Side-chain edits in a minibinder against a Paracoccus DUF306 protein

The target is a DUF306 domain-containing protein from Paracoccus.

Target sequence: MRKLILALTLGLAACGAESDETAQIAGEYTLIAVEGVEVSGQPTLRIAEDGAVSGQGPCNLFTGQNRAALPALDLGALATTRRACLQEGGEHAFFQALGAVREARREGDELVMTGPDVTIRWRAATQ

Starting binder sequence: GDISFELRGNFTEEDLKTLEKVLKRVMRELERDLSGSREERRELRRYLRELYREFRKAVREYRRNQ

In silico complex, binder last:
């Protein structure tokens, strides 16, 4: 009667899927677009597996911690530098958009962040 | 240069401690990953020390205003 052993092994595989999703989202990115916002420069973003974030905005550097579990996002508490900028370049709107996104989804070599009335697209820096 | 920090949003004390840990890690990674001359590395270290000093000033200011 060897049929009873196979049913117990399937329940343990589900625990690994959550860490795979974090690994797919963690990485380095360059901005493709903030929907409906003109953004100058080449903003960058790094997401660590533990949710630490950092990067370059249109002018200033930023750093913080995702206050939710990936793929959920809470980026509403950031430290930014405050250097003199020759052009603002959409920076205020860029940080507003980062504070408004609520979920990340990896789509191939892109990361898509969405929230109410906001979408940000990033390209993976390492292809 | 003339760099200061701004704390955007609402931070708990735990958030401030986490933010400091994240900043220190980013600074260490920048130093480790910079492929440059000895002079460029020295300039980076000087910049990063200034950045960290300004960060701590911003945190003190944030706490005072709470």
């Amino acid at each position: 009667m060897r049929k009873l052993i196979l049913a117990l092994t399937l329940g343990l595989a589900a625990c690994g899927a959550e860490s795979d999703e974090t690994a797919q989202i963690a990485g380095e990115y360059t901005l493709i677009a903030v929907e409906g916002v003109e953004v100058s420069g080449q903003p960058t973003l790094r997401i660590a597996e533990d949710g630490a974030v950092s990067g370059q905005g249109p002018c200033n550097l930023f750093t913080g911690q995702n206050r939710a579990a990936l793929p959920a996002l809470d980026l509403g508490a950031l430290a930014t530098t405050r250097r003199a900028c020759l052009q603002e370049g959409g920076e205020h709107a860029f940080f507003q958009a980062l504070g408004a996104v609520r979920e990340a989804r990896r789509e191939g070599d892109e990361l898509v962040m969405t929230g109410p009335d906001v979408t940000i697209r990033w390209r993976a820096a390492t292809q | 240069g003339d760099i200061s920090f701004e704390l955007r949003g609402n931070f708990t004390e735990e958030d401030l401690k986490t933010l400091e840990k994240v900043l220190k890690r980013v600074m260490r990674e920048l130093e480790r990953d910079l492929s440059g001359s000895r002079e460029e590395r020295r300039e980076l270290r000087r910049y990063l020390r200034e950045l960290y000093r300004e960060f701590r000033k911003a945190v003190r200011e944030y706490r005072r205003n709470q």

All structures and binding effects here are predictions from modelled interfaces, not measurements.

Once L7I and R8T are made in the first strand, the binder is predicted to grip the target far more loosely than its parent, the starting design. In the parent, L7 rests against target A79, while R8 forms a backbone hydrogen bond with target L78 and lies over T80 and F95. The variant cannot be placed reliably. Both new side chains branch near the backbone and may fit poorly, but their effects cannot be separated.

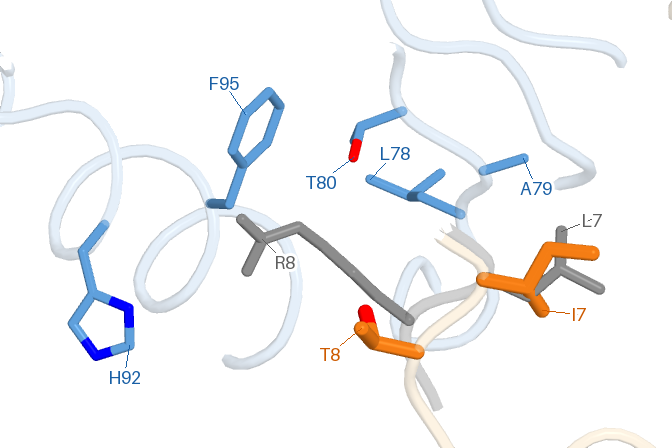
L7I and R8T near target L78, A79, T80 and F95, with old side chains gray, new ones orange and target residues blue. Throughout, dashed lines are the polar contacts of just the one model drawn; the description keeps to bonds found in a majority of the models.

With R25F, the binder is predicted to grip the target much worse. R25, on the first helix, forms a salt bridge with target D50, whereas phenylalanine only grazes target R46. The ring probably offers too little contact to repay the lost charge pair.

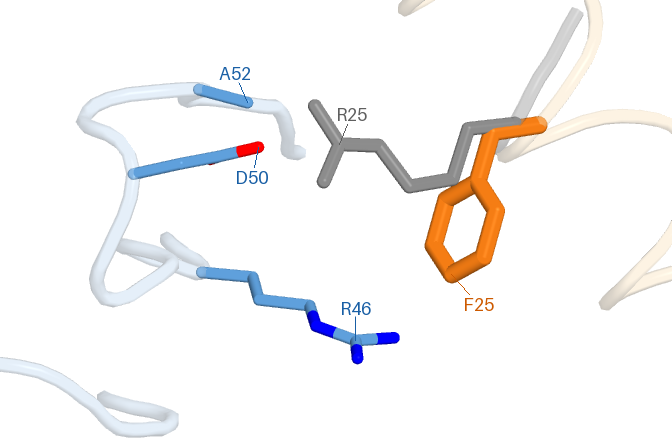
R25F beside target R46, D50 and A52.

If L30Y and D33E are made in the first helix, predicted binding goes up. Neither original residue touches the target consistently. Y30 now brushes target L61, E33 forms a salt bridge with target R46, and binder V22 and L23 gain contact with target T63. Glutamate's longer reach may help, although neither edit is tested alone here. This variant becomes the parent.

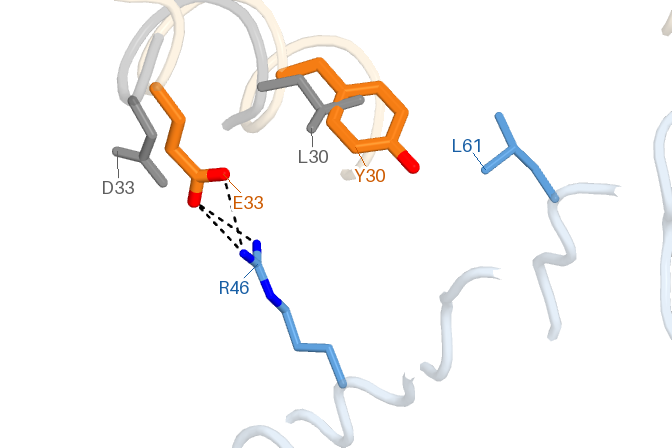
L30Y and D33E with target R46 and L61.

Together, I3R, S4A and V22I greatly weaken predicted binding. In the opening loop, A4 keeps the backbone hydrogen bond to target R82, but R3 brings a positive charge close to that same arginine. I22 adds target Q65 to its contacts with A52 and T63, while binder L23 loses T63. Charge repulsion is a plausible cause, though the bulkier I22 may contribute.

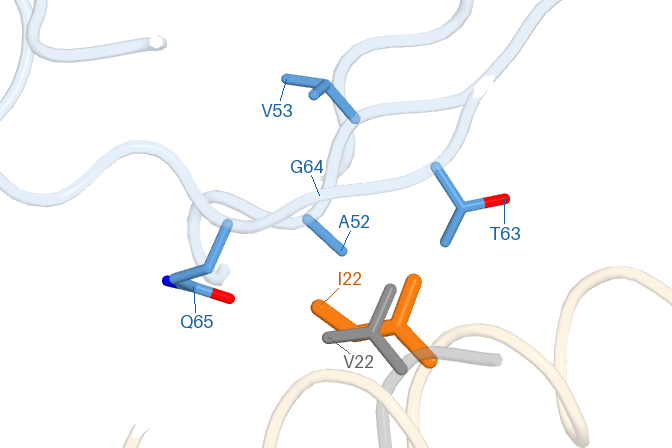
V22I among target A52, T63 and Q65.

Once V22I, L23D and L51H are made, the binder is expected to hold the target more loosely than the parent does. I22 again reaches target Q65, but D23 scarcely meets target T63, and H51, on the second helix, loses a faint contact with target T81. Binder F5 slips off target A79 and T80 as binder F55 gains A79. Putting polar groups in place of two leucines may disturb the nonpolar packing.

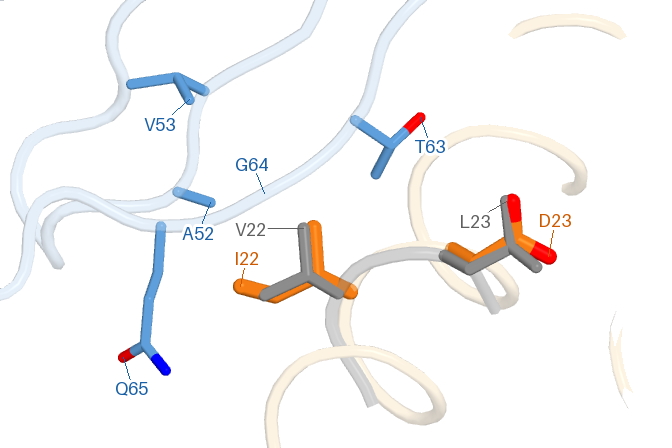
V22I and L23D near target A52, T63 and Q65.

With E6Y and E33D, the modelled grip is worse. On the strand, Y6 preserves the backbone bond to target T80 and the contact with R82. The shorter D33 loses the salt bridge to target R46, and binder L23 loses target T63. Either edit could be responsible.

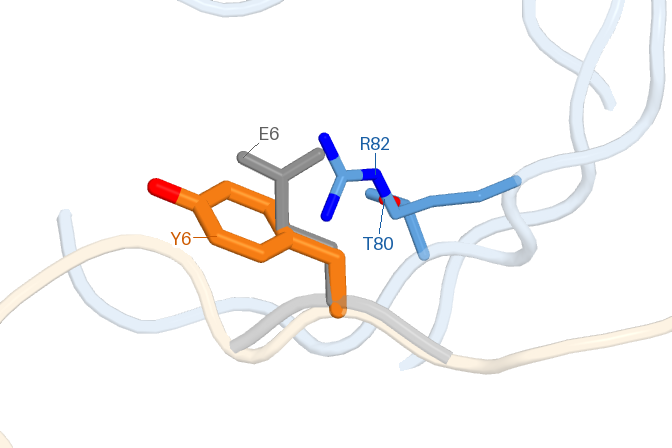
E6Y beside target T80 and R82.

If F11N, L19R and L51V are made, predicted binding falls sharply. In the parent, loop residue F11 covers target A77 and L78, helical L19 meets target T63 and A79, and L51 skims target T81. No dependable bound arrangement emerges for the variant. Asparagine and arginine are likely poor partners for this largely nonpolar patch.

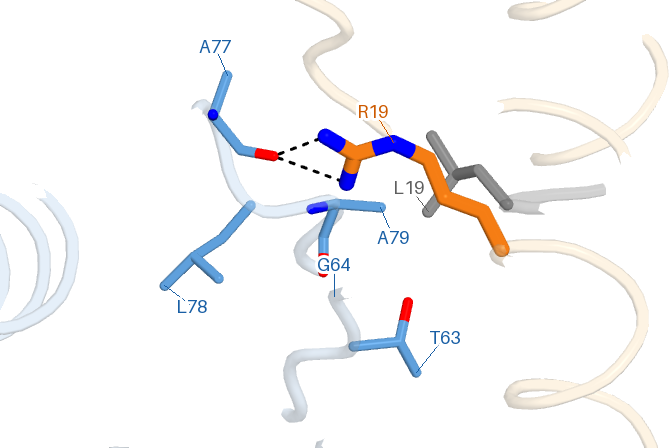
L19R near target T63, A77, L78 and A79.

L23F, M27L and L34F strengthen predicted binding. F23 sits against target T63, as leucine did, and binder F55 gains contact with target A79. Positions 27 and 34 make no lasting target contact before or after. The larger ring may fill space beside T63, or the edits may settle the binder's own fold. All three are carried into the new parent.

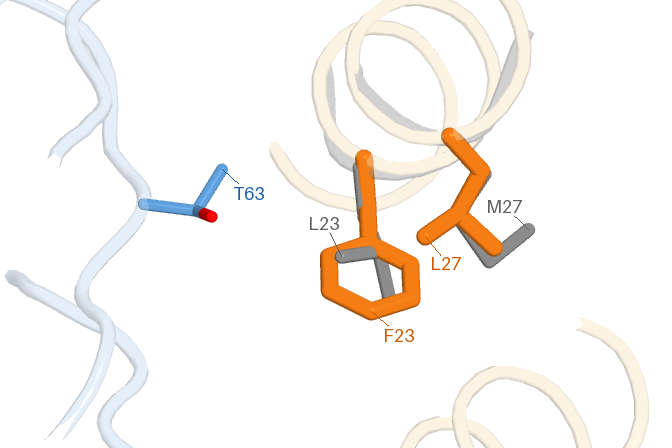
L23F and M27L with target T63.

Once R8F and F11M are made, the binder is predicted to grip less tightly than the parent. F8 retains the backbone bond to target L78 and the contact with T80 but loses F95, while M11 keeps target A77 and loses L78. Binder L7 and L19 pick up target A79 and G64, respectively, which apparently does not compensate.

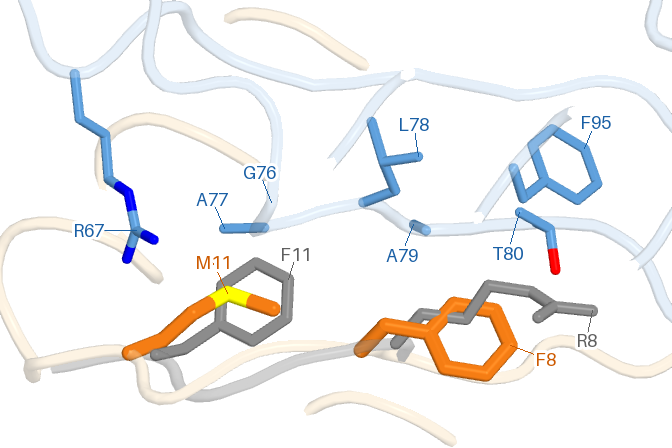
R8F and F11M near target A77, L78, T80 and F95.

With F5M, the binder is expected to grip the target better. This strand position touches target A79, T80 and T81 with either side chain. Binder L7 gains contact with A79, and binder E33 no longer lies near the like charge of target E28. Flexible, nonpolar methionine may let the strand seat more closely than a rigid ring does. The gain belongs to this single edit, which joins the parent.

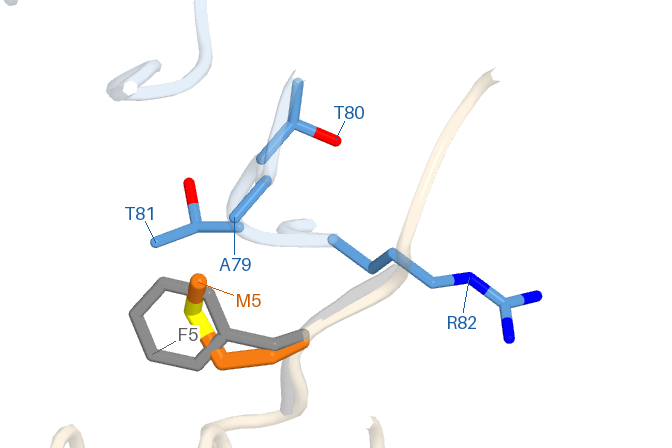
F5M against target A79, T80, T81 and R82.

If M5Q and T18P are made, predicted binding drops steeply. The parent's M5 spans target A79 to T81 and its T18 leans on target Q65, but the variant has no trustworthy placement. Glutamine puts an amide where a nonpolar group sat, and proline may disrupt the first helix, so either could account for the loss.

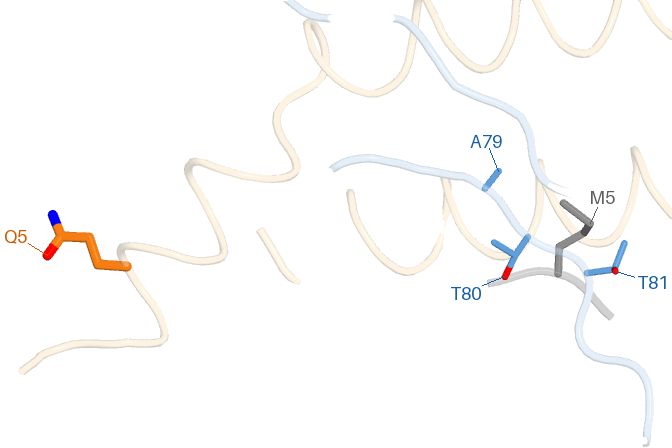
M5Q, overlaid on the parent's pose, with target A79, T80 and T81.

E6I leaves predicted binding essentially unchanged. In the current parent, E6 has a side-chain hydrogen bond to target T80 and a salt bridge with R82. Isoleucine gives up both but keeps the backbone bond to T80 and the packing against R82, suggesting that the charge is dispensable. The parent retains E6.

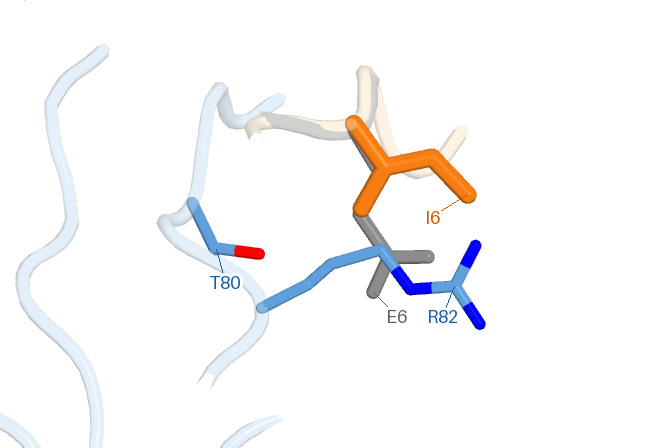
E6I beside target T80 and R82.

Once L7V and V26Y are made, the modelled grip is looser than the parent's. V7 still touches target A79, and helical Y26 still touches target S54. However, binder L19 loses target T63, and binder E33 approaches target E28. Tyrosine may displace the helix, or valine may underfill its site, but the contacts do not settle this.

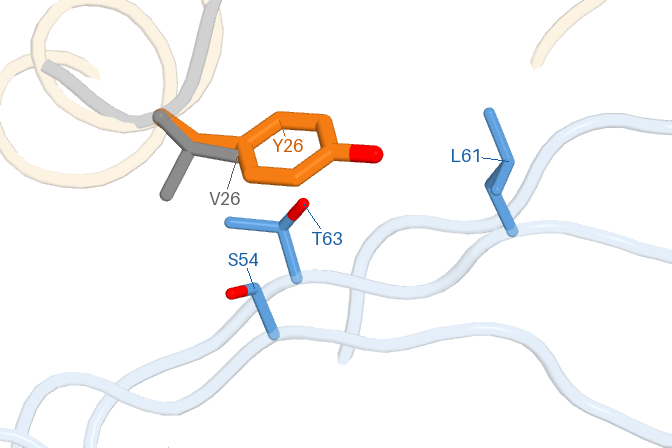
V26Y near target S54, L61 and T63.

With M5R, N10Q and E33G, the binder is predicted to grip far worse. In the parent, M5 lies along target A79 to T81, loop residue N10 hydrogen-bonds through its backbone to target R67, and E33 pairs with target R46. The variant's position on the target is uncertain. A charge at position 5 probably fits badly, and glycine both removes an acid and may loosen the helix.

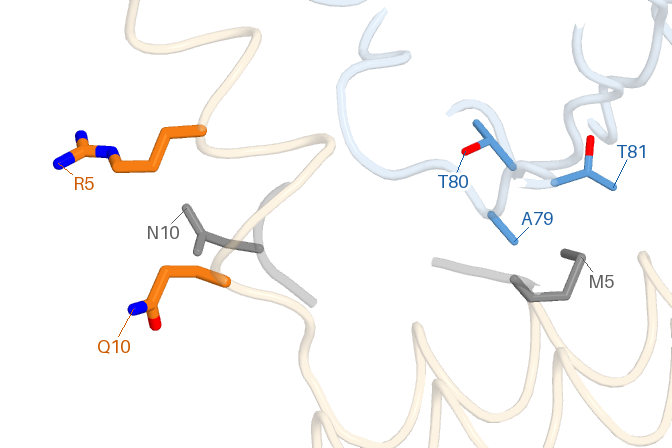
M5R and N10Q, overlaid on the parent's pose, with target A79, T80 and T81.

If E6D is made, predicted binding stays about where it was. Aspartate keeps the backbone bond to target T80 and the salt bridge with R82, losing the side-chain bond to T80, while binder V26 gains target T63. As with isoleucine, the backbone seems to matter more than the side chain. The edit is not kept.

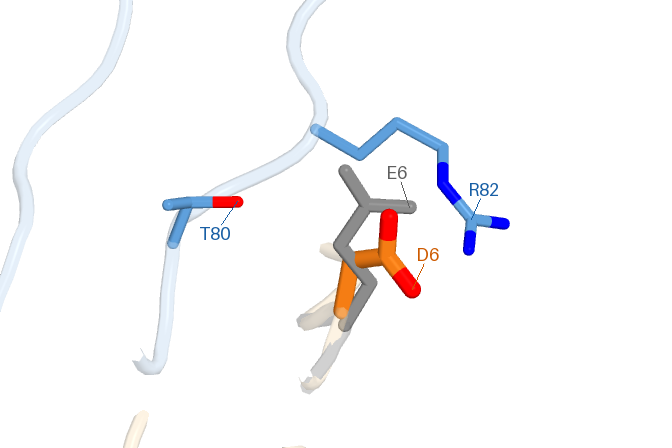
E6D beside target T80 and R82.

M5S and V22F severely weaken predicted binding. The parent's contacts from M5 to target A79, T80 and T81, and from V22 to target A52, cannot be followed in the variant, whose placement is unreliable. Serine may leave a gap beside the strand, while phenylalanine may crowd the space under the helix.

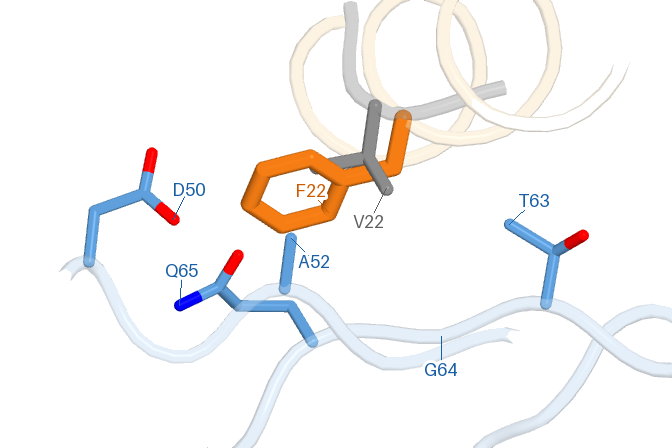
V22F, overlaid on the parent's pose, with target A52, T63 and Q65.

Once F11Y, F23T and Y47Q are made, the binder is expected to hold the target much more loosely. Y11 stays against target A77 but trades packing with L78 for a hydrogen bond to its backbone. T23 likewise trades packing for a hydrogen bond at target T63, and Q47, on the second helix, loses light contacts with target L61 and T81. Binder I3 gains T81, but L7 and L19 lose target A79 and T63, respectively. The new hydrogen bonds seem a poor exchange for nonpolar contact.

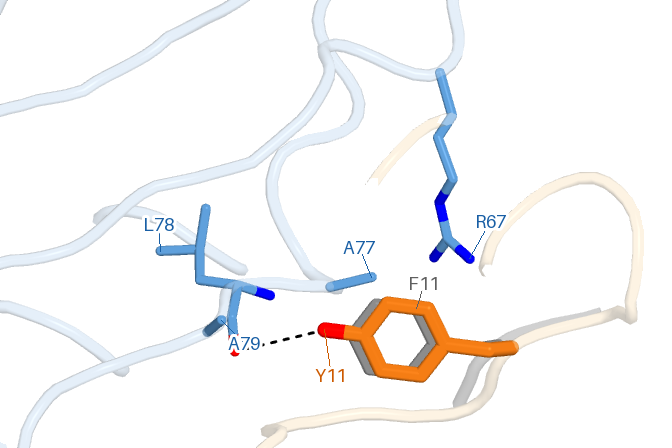
F11Y near target R67, A77, L78 and A79.

With S4G, R8I and D15E, the predicted grip is about the same. G4 and I8 preserve the backbone bonds to target R82 and L78, although I8 loses target F95. On the first helix, E15 keeps the salt bridge to target R67 and adds packing against it. Binder L51 gains target T81 as L19 loses target T63. These changes may be individually minor or may offset one another, and none is kept.

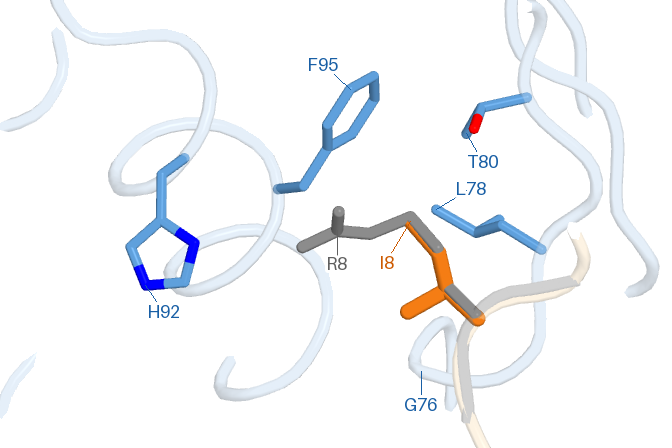
R8I near target L78, T80 and F95.

If E33D is made alone, predicted binding stays roughly level. This time aspartate keeps the salt bridge to target R46, while binder R32 comes near that arginine and binder V26 gains target T63. Either acid can apparently serve in this parent, so length alone does not explain the earlier results at position 33. The parent retains E33.

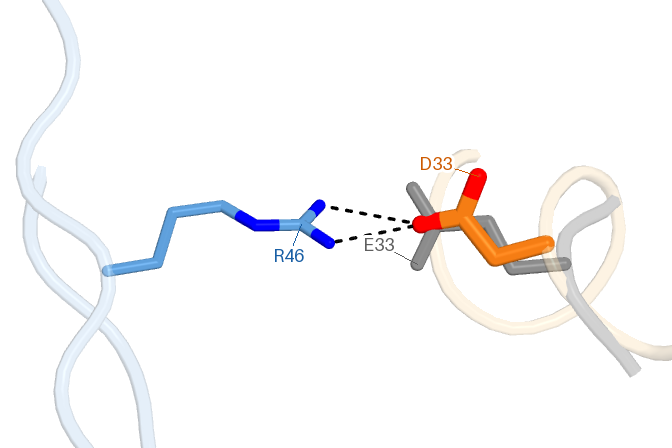
E33D beside target R46.

The best design is therefore the F5M variant, which also carries L23F, M27L, L30Y, D33E and L34F. It is predicted to bind far better than the starting design, and its interface is modelled with confidence.

Final binder sequence: GDISMELRGNFTEEDLKTLEKVFKRVLREYEREFSGSREERRELRRYLRELYREFRKAVREYRRNQ

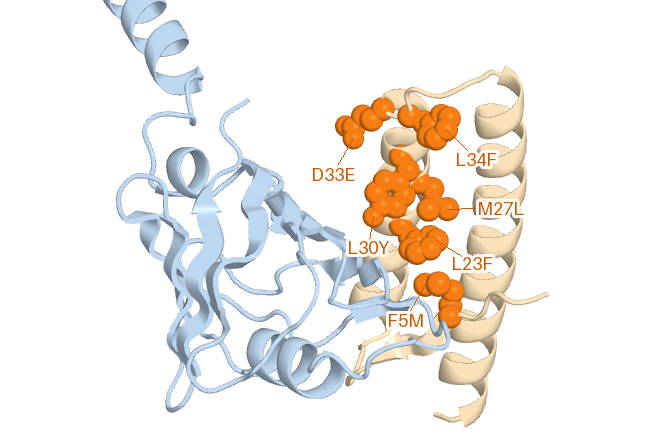
The final complex, with the target pale blue, the binder pale orange and side chains that differ from the start as orange spheres.

The predictions favor a binder whose residues 4, 6 and 8 pair through their backbones with target R82, T80 and L78. These positions accept some variety in side chain. The intervening positions appear more demanding: methionine outperforms phenylalanine at 5, and leucine is the safest choice at 7. Nonpolar coverage of target A77 to A79, T63, A52 and S54 continues through binder F11, L19, F23, F55 and the compact V22 and V26. Around this patch, the models favor complementary charges, with binder R25 facing target D50, an acid at 15 facing target R67, and acids at 29 and 33 facing target R46.

The same predictions argue against removing R25, the only substantial loss traced to a single edit. More tentatively, since the evidence comes from combined edits, they disfavor polar or charged residues at binder positions 5, 11, 19 and 23, large rings at 22 and 26, proline within the first helix, and a positive charge at position 3 beside target R82.